Mutating a minibinder against a Pediococcus lipoyl-binding domain-containing protein

Target sequence, possibly a single domain of the protein: MKIDEVFKIMQRLEDYPYNEIDIEIEGLKLHVNKNGQKETDNVELDDDDVITSPMVGIIHINDNIQEGTTVTKGQVLGQIESMKLFNDLKAPQDGEIKKIHVEDGTGIQFGEPIFTITGAK

Starting binder, 85 residues: GDDRDIENYTIDIEDEDGDKFRLYLSIRYDEDDNELYIAFQIRPTGPNKPDLDFDFDDDDDTAEIESKFDKKNGYIIGYFKIDLN

Predicted complex (target, then binder):
């Protein structure tokens, strides 16, 4: 399967206002779902407990971050390498790292859990 | 700050052999350079686990592609840049 043909199709769909599209081309069936295209994108998916990836990329976890680590709001926990850029992944609140769901240097998709933080105070 | 729009897509693919895959895309448009930047991940999703034998040869289009097969976890991850000029 030539994956670059799929990318060219997606480029053409960028201008389309649809959230779901079914495409069938010569035995290839595509069901496209446009995730995260909302006007009010202020809804936090992991309000207090779970920090997820906002994008496809490679997770890089800072060396000083492990289960049990105390973190403060705004502290950079790691970075997501995506599209040749590094995007900071920050603690949304004070707390303690309860669980790290992924291994450093692995690929992640959007919405994938990375950290669980036990609530602070 | 980081207000560049990133659009996320999930694409469920069924090929001619009936093998099923899920493609995750994160797409960013850079209006200064008129370029699309695409991060992608491909996973098998059917009852069988077919080989992820996709043709990613750097075919020297107007595009730049890099990819990596994670042998341990059985997925492809990479990026794709398209020059729209």
């Amino acid at each position: 399967m030539k994956i670059d043909e799929v990318f060219k199709i997606m480029q053409r769909l960028e201008d389309y206002p649809y959230n779901e599209i079914d495409i069938e081309i010569e035995g290839l069936k595509l069901h496209v779902n446009k995730n995260g295209q909302k006007e009010t994108d202020n809804v936090e998916l992991d309000d207090d407990d779970v920090i997820t990836s906002p994008m496809v990329g490679i997770i890089h976890i800072n060396d000083n971050i492990q289960e049990g680590t105390t973190v403060t709001k705004g502290q950079v926990l790691g970075q997501i390498e995506s599209m040749k850029l590094f995007n900071d992944l920050k603690a949304p609140q004070d707390g303690e790292i309860k669980k790290i769901h992924v291994e450093d240097g692995t690929g992640i998709q959007f919405g994938e859990p990375i950290f669980t933080i036990t609530g602070a105070k | 700050g980081d207000d560049r729009d990133i659009e996320n897509y999930t694409i469920d693919i069924e090929d001619e052999d009936g093998d099923k895959f899920r493609l995750y895309l994160s797409i960013r448009y850079d209006e200064d350079d008129n370029e699309l930047y695409i991060a992608f991940q491909i996973r098998p999703t059917g009852p069988n686990k077919p080989d992820l034998d996709f043709d990613f040869d750097d075919d020297d289009d107007t595009a730049e592609i890099e990819s990596k097969f994670d042998k341990k976890n059985g997925y492809i991850i990479g990026y794709f840049k398209i020059d729209l000029n």

The site has three parts. The target's first helix presents Ile3, Phe7 and Met10. A strand running from Lys29 to Asn35 pairs with the binder's first strand. A patch around Met55, Val56, Met83 and Gly107 meets the binder's sheet. All structures and effects on binding here are a prediction model's presumably reasonable guesses, not measurements.

Each candidate mutates the running best, initially the starting binder.

1. Q: Binder glutamate 7, which forms a salt bridge with target Lys34, goes to tyrosine. Tyrosine 9, which rests against target Met10 and Lys34, goes to aspartate. Does this cost us anything in binding?

A: Yes, predicted binding drops sharply, and the model cannot place the binder reliably. Losing a charge pair and putting a carboxylate beside greasy Met10 could each contribute.

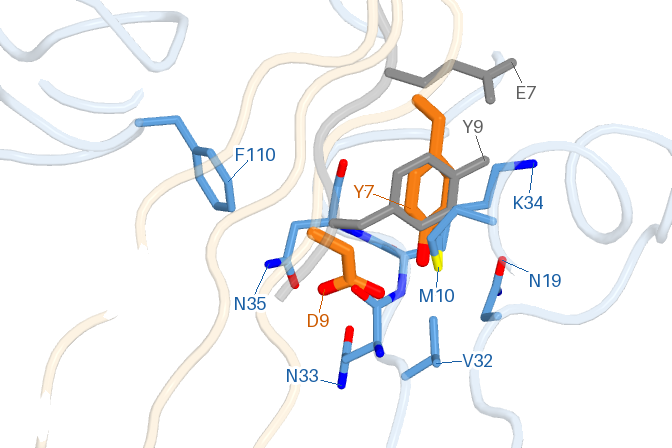
Tyrosine 9 to aspartate and glutamate 7 to tyrosine, overlaid on the earlier pose near target Met10 and Lys34, with old side chains gray, new ones orange and target residues blue. Only one of the repeated predictions is pictured each time, with dashes for its possible hydrogen bonds; a bond that most other predictions lack is treated as absent in the text.

2. Q: Binder asparagine 8 goes to glutamate, tyrosine 37 to serine and alanine 39 to phenylalanine. Asn8 hydrogen-bonds to the backbone at target Asn35 and Pro54 and touches Phe110. Tyr37 and Ala39 meet target Met83, and Ala39 also meets Val56. Is this an upgrade over the running best?

A: No, it is a large predicted downgrade, with no dependable arrangement of the chains. Glutamate lacks the amide that donates to Pro54, and phenylalanine may crowd Val56, but neither is tested alone.

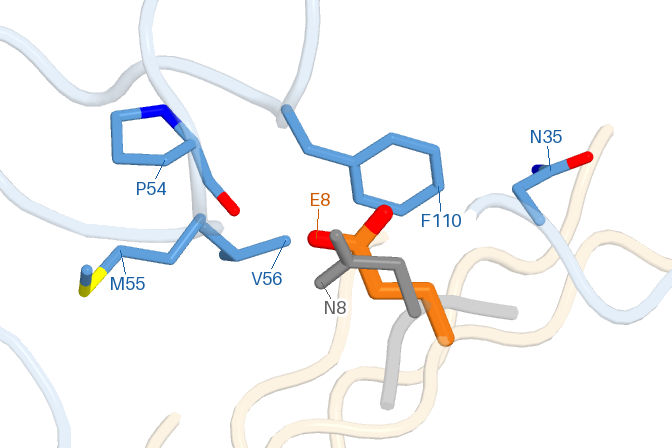
Asparagine 8 to glutamate, overlaid on the earlier pose beside target Asn35, Pro54 and Phe110.

3. Q: Binder serine 26 goes to lysine and phenylalanine 80 to tryptophan. Ser26 nestles against target Met55 and Val56, hydrogen-bonding to the latter's backbone, while Phe80 touches target Phe7. Could this weaken the interaction?

A: Yes, it likely weakens it greatly, and the binder's position becomes uncertain. Both replacements are bulkier, so either might overfill its space.

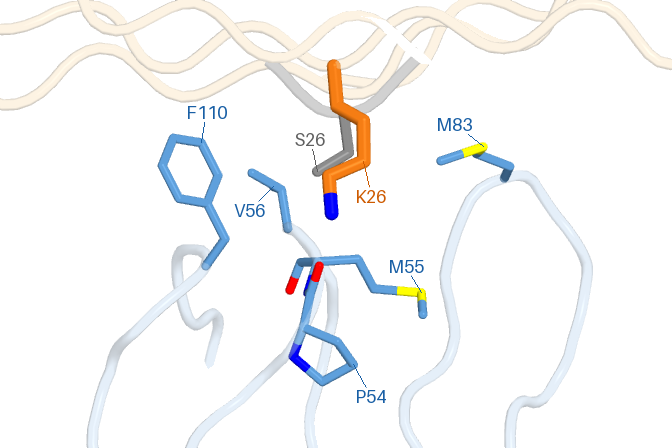
Serine 26 to lysine, overlaid on the earlier pose near target Met55 and Val56.

4. Q: Binder asparagine 8, bonded to target Asn35 and Pro54, goes to tryptophan. Leucine 25, lying against target Phe7 and Met10, goes to aspartate. Tighter or looser binding?

A: Much looser, by prediction, with no trustworthy complex. Burying a charge against the hydrophobic helix face is probably costly, and tryptophan may not fit where asparagine does.

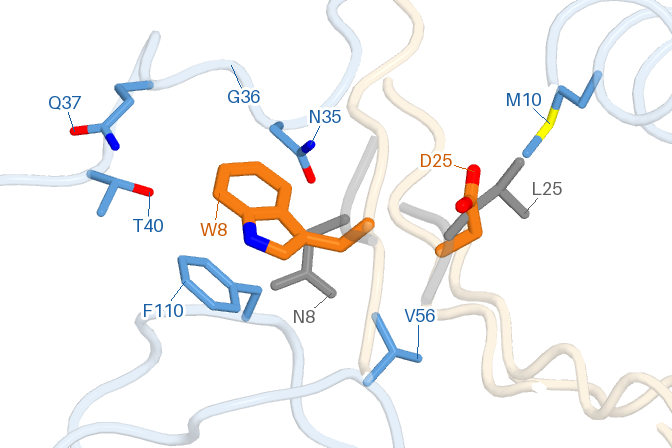
Asparagine 8 to tryptophan and leucine 25 to aspartate, with target Met10, Asn35 and Phe110.

5. Q: Binder glutamate 14, which lies along target Lys29 and pairs with its backbone, goes to arginine. Tyrosine 24, against target Gln109 and Phe110, goes to phenylalanine. Statement: this would impair recognition of the target. True?

A: True, predicted recognition suffers, and the docking is uncertain. Arginine may repel Lys29, though the lost tyrosine hydroxyl could also matter.

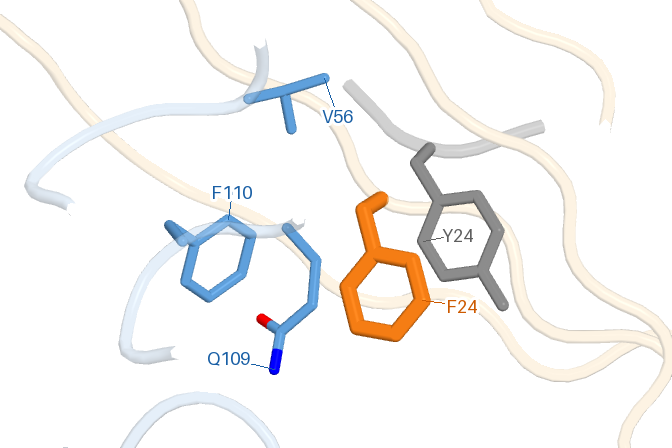
Tyrosine 24 to phenylalanine, near target Gln109 and Phe110.

6. Q: Binder leucine 23 goes to lysine, phenylalanine 40 to histidine and isoleucine 65 to leucine. The first two press on target Phe7, which Ile65 only grazes. Does binding pay a price?

A: Yes, predicted binding falls, and no reliable placement emerges. More polar side chains probably make a poorer seat for the Phe7 ring.

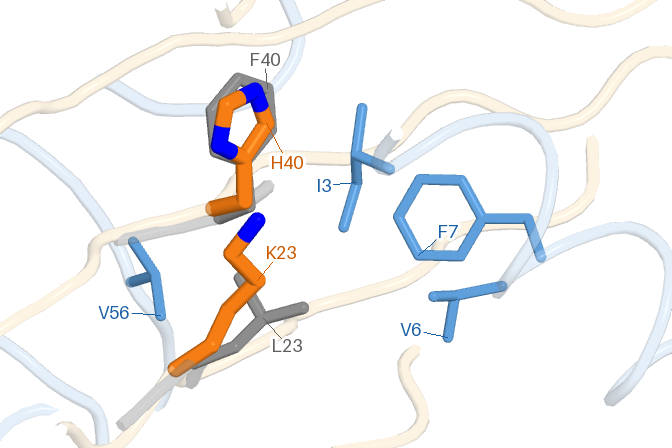
Leucine 23 to lysine and phenylalanine 40 to histidine, near target Ile3 and Phe7.

7. Q: Binder tyrosine 37, against target Met83, goes to glutamine. Lysine 72, in a salt bridge with target Glu103, goes to histidine. Is this an upgrade?

A: No, it is predicted to be a sideways move, so the running best stays. Gln37 still reaches Met83, while His72 makes no lasting contact. Neither the ring nor the salt bridge appears essential.

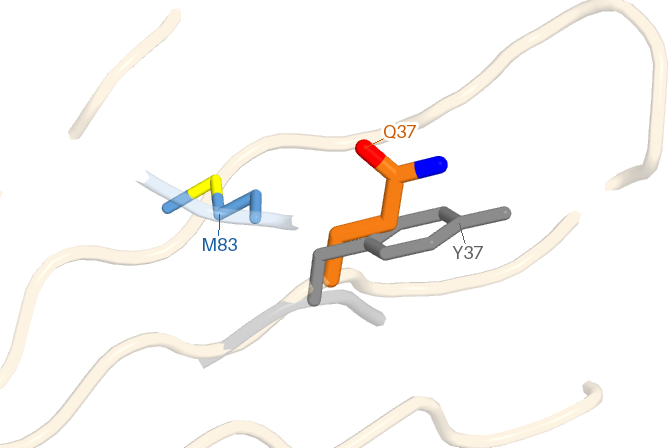
Tyrosine 37 to glutamine, beside target Met83.

8. Q: Binder glutamine 41, which only brushes target Val56, Gly107, Ile108 and Gln109, goes to leucine. Could this weaken the interaction?

A: Unlikely; it should strengthen it, and this candidate becomes the running best. Leu41 settles against target Gly107 and Ile108. A branched hydrocarbon probably covers this patch better than a polar amide. The gain comes despite a few lost contacts, including the salt bridge from binder Glu7 to target Lys34.

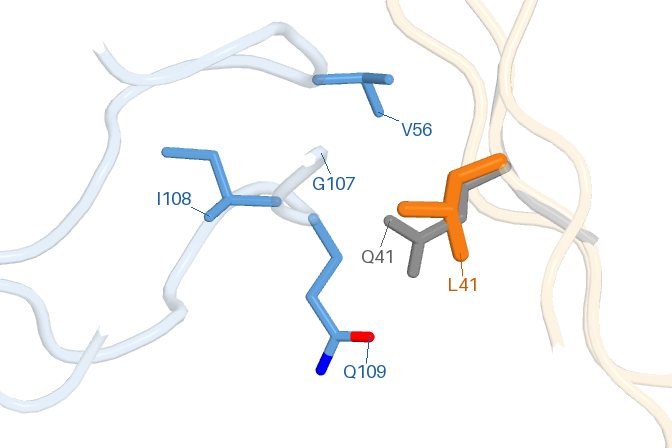
Glutamine 41 to leucine, with target Val56, Gly107, Ile108 and Gln109.

9. Q: Binder isoleucine 11, against target Met10, Leu30 and Val32, goes to valine. Leucine 84, just grazing target Gln11, goes to asparagine. Tighter or looser?

A: Neither, really, in the prediction, and the mutations are not kept. Both positions retain their partners. Valine is also hydrophobic and well suited to strands, which may explain the tolerance.

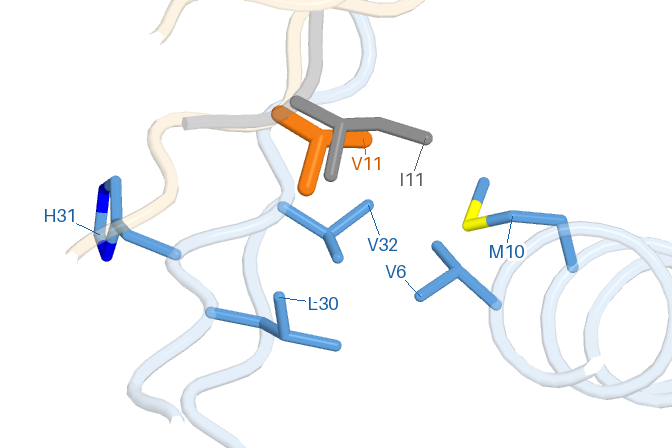
Isoleucine 11 to valine, with target Met10, Leu30 and Val32.

10. Q: Binder serine 26, tucked against target Met55 and Val56, goes to lysine, this time alone. Statement: this would impair recognition. True?

A: True, predicted recognition is badly impaired, and the model finds no convincing fit. A long, charged chain presumably cannot occupy this snug spot or reproduce the hydroxyl's bond to the Val56 backbone. This mutation could by itself explain candidate 3.

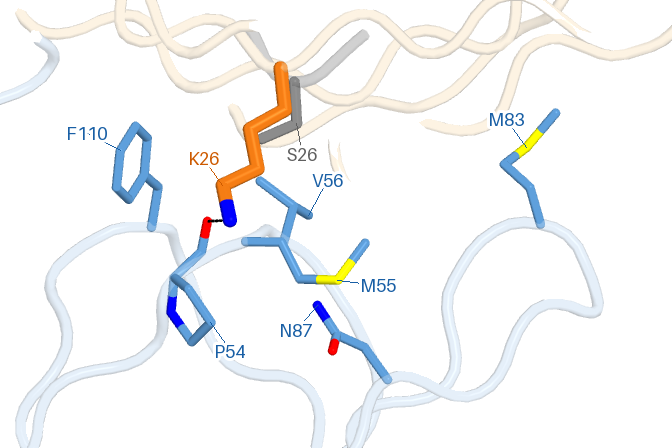
Serine 26 to lysine, with target Pro54, Met55, Val56 and Met83.

11. Q: Binder tyrosine 9 goes to phenylalanine, glutamate 14 to arginine and serine 26 to lysine. Tyr9 touches target Met10 and Lys34, Glu14 pairs with target Lys29, and Ser26 meets target Met55 and Val56. Does this cost us binding?

A: Yes, the predicted loss is large, and the complex is again poorly defined. Lys26 is probably enough to cause this, so we learn little about the other two mutations.

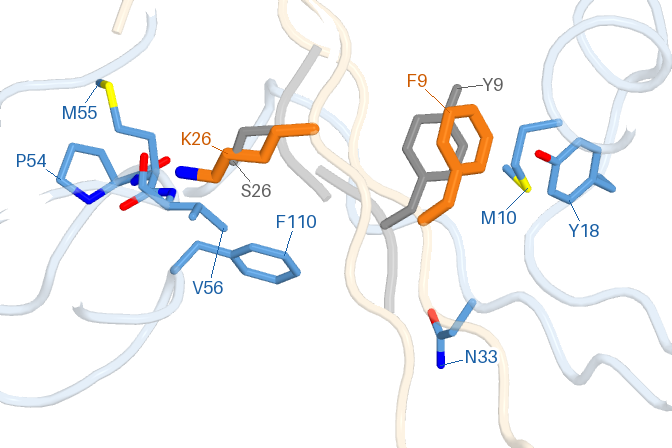
Tyrosine 9 to phenylalanine and serine 26 to lysine, overlaid on the earlier pose near target Met10, Met55 and Val56.

12. Q: Binder aspartate 2 goes to proline, leucine 25 to alanine and aspartate 57 to threonine. Leu25 touches target Phe7, and neither aspartate has a regular partner. Is this an upgrade over the running best?

A: Yes, it is a predicted upgrade, and all three carry forward. Thr57 touches and hydrogen-bonds to target Asp4, which aspartate would tend to repel. Ala25 still meets Phe7, now joined by binder Ile38, perhaps because the smaller residue lets the ring settle in. Pro2 stays clear of the target. No single mutation can claim the gain.

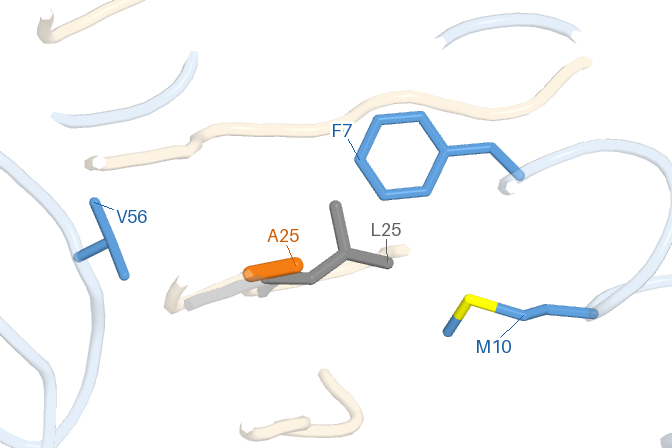
Leucine 25 to alanine, with target Phe7, Met10 and Val56.

13. Q: Binder arginine 4, with no steady partner, goes to tyrosine. Aspartate 55, which skims target Met1, Lys2 and Ile3, goes to glutamate. Could this weaken the interaction?

A: Unlikely; it should strengthen it, and the pair enters the running best. Tyr4 leans on target Leu85, and Glu55 forms backbone hydrogen bonds with target Met1 and Ile3. Binder Phe56 and Thr57 add contacts with target Asp4. New hydrophobic cover, a better seated loop, or both may be responsible.

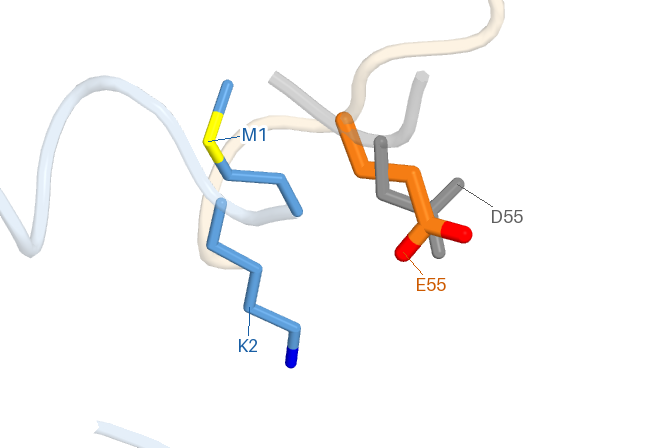
Aspartate 55 to glutamate, beside target Met1 and Lys2.

14. Q: Binder tyrosine 4 goes to methionine, threonine 62 to aspartate and phenylalanine 80 to tryptophan. Tyr4 touches target Leu85, Thr62 hydrogen-bonds to target Asp4, and Phe80 meets target Asp4 and Phe7. Tighter or looser?

A: Looser, the model predicts. Met4 trades Leu85 for a hydrogen bond from its backbone to target Gln37. Asp62 lets go of Asp4, plausibly through repulsion. Trp80 keeps target Phe7, but binder Ile11, Ala25 and Ile27 lose it as Phe40 gains it, suggesting a disturbed pocket.

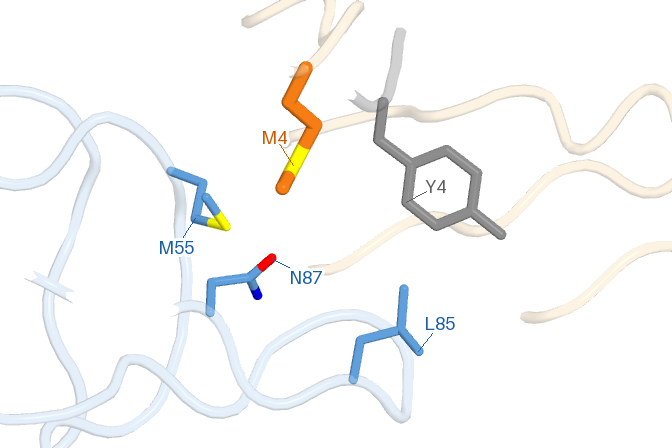
Tyrosine 4 to methionine, with target Met55, Leu85 and Asn87.

15. Q: Binder aspartate 5 goes to valine, glutamate 55 to valine and aspartate 58 to serine. Asp5 grazes target Gln37, Glu55 bonds to the backbone of target Met1 and Ile3, and Asp58 has no steady partner. Statement: this would impair recognition. True?

A: Not true; predicted recognition stays steady, and the running best is unchanged. Val5 sits free and Val55 loses the backbone bonds, while Ser58 hydrogen-bonds to target Asp4 and binder Glu16 pairs with target Gly27. Gains and losses may cancel.

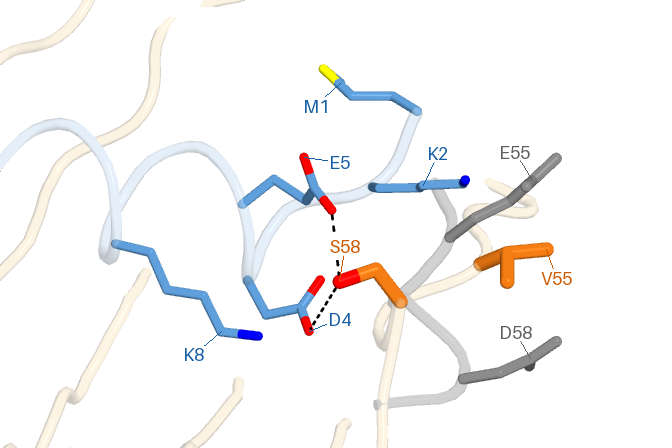
Glutamate 55 to valine and aspartate 58 to serine, near target Met1, Lys2 and Asp4.

16. Q: Binder tyrosine 79 goes to phenylalanine, phenylalanine 80 to histidine and isoleucine 82 to valine. Tyr79 touches target Met83 and Lys84, Phe80 meets target Asp4 and Phe7, and Ile82 meets target Lys8. Does this cost us anything?

A: Yes, predicted binding declines. Phe79 shifts to target Gly57, Ile58 and Ser82, and Val82 loses its contact. His80 keeps target Phe7, but binder Ile11, Ala25 and Ile27 again lose it. The parallel with candidate 14 suggests that position 80 shapes this pocket, although it never changes alone.

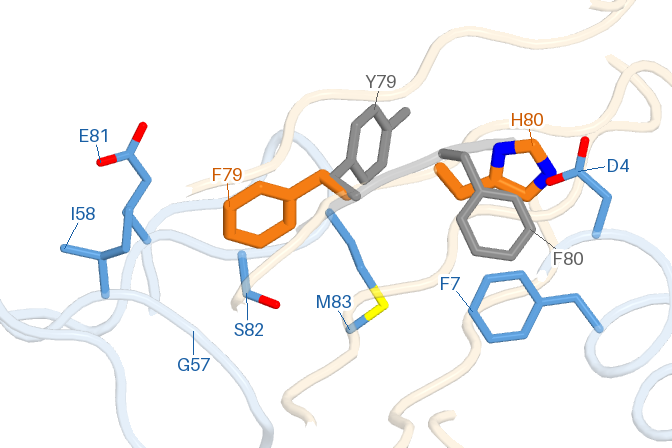
Tyrosine 79 to phenylalanine and phenylalanine 80 to histidine, near target Phe7, Gly57, Ile58 and Ser82.

17. Q: Binder glutamate 7, now near the like charge of target Glu14, goes to threonine. Is this an upgrade?

A: No, it is a predicted downgrade. Thr7 touches target Lys34, while binder Ile11 loses target Phe7 and binder Thr57 eases away from target Lys2 and Asp4. Removing a repulsion ought to help, and the local contacts do not explain the result.

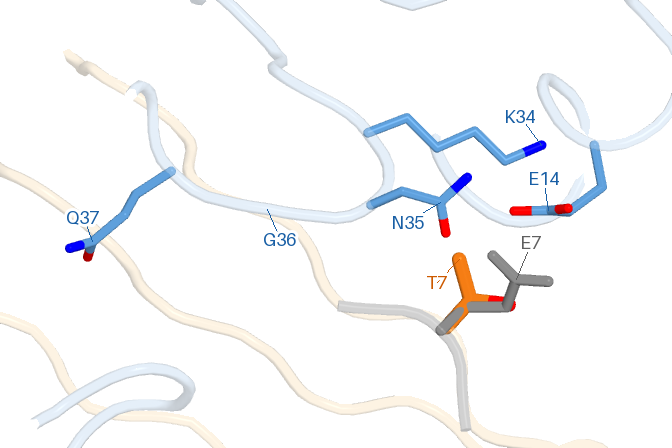
Glutamate 7 to threonine, with target Glu14 and Lys34.

18. Q: Binder serine 67, on a strand and without a steady target contact, goes to valine. Could this weaken the interaction?

A: Unlikely; it should stay similar, and the mutation is not kept. Val67 also stays away from the target, which probably explains the indifference.

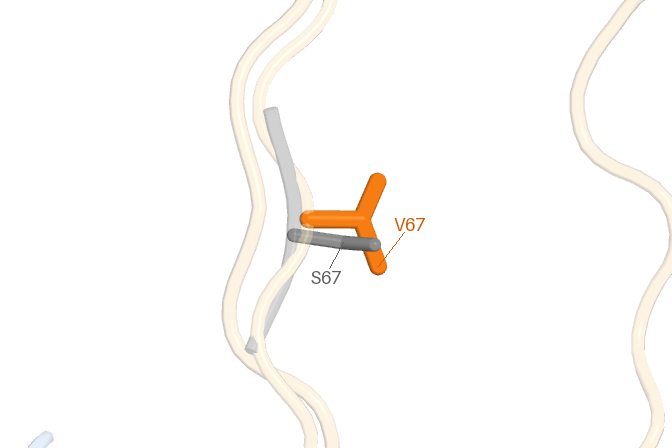
Serine 67 to valine, with no target residue near enough to draw.

The overall best is candidate 13, which has a confidently modelled interface and is predicted to bind far better than the start. It carries aspartate 2 to proline, arginine 4 to tyrosine, leucine 25 to alanine, glutamine 41 to leucine, aspartate 55 to glutamate and aspartate 57 to threonine.

Final sequence: GPDYDIENYTIDIEDEDGDKFRLYASIRYDEDDNELYIAFLIRPTGPNKPDLDFEFTDDDDTAEIESKFDKKNGYIIGYFKIDLN

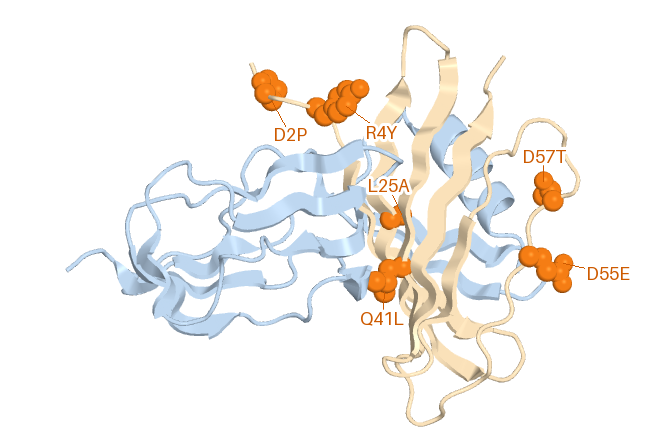
The final complex, with the target pale blue, the binder pale orange and side chains that differ from the start as orange spheres.

What does this target want? The predictions favor a binder strand that pairs with the target's through positions 8, 10, 12 and 14, keeping Asn8, Tyr9 and either isoleucine or valine at 11. They favor a hydrophobic pocket for target Phe7, lined by binder Ile11, Leu23, Ala25, Ile27, Ile38 and Phe80. The best isolated evidence supports small, hydrogen-bonding serine at 26, against target Val56, and leucine at 41, against target Gly107 and Ile108. Combined mutations also point to neutral hydroxyls at 57 and 62 facing target Asp4, and tyrosine at 4 beside target Leu85.

The predictions disfavor lysine at 26 and threonine at 7. Less certainly, they argue against charged or polar residues in the Phe7 pocket, aspartate facing target Asp4, and replacing binder Asn8 or Phe80.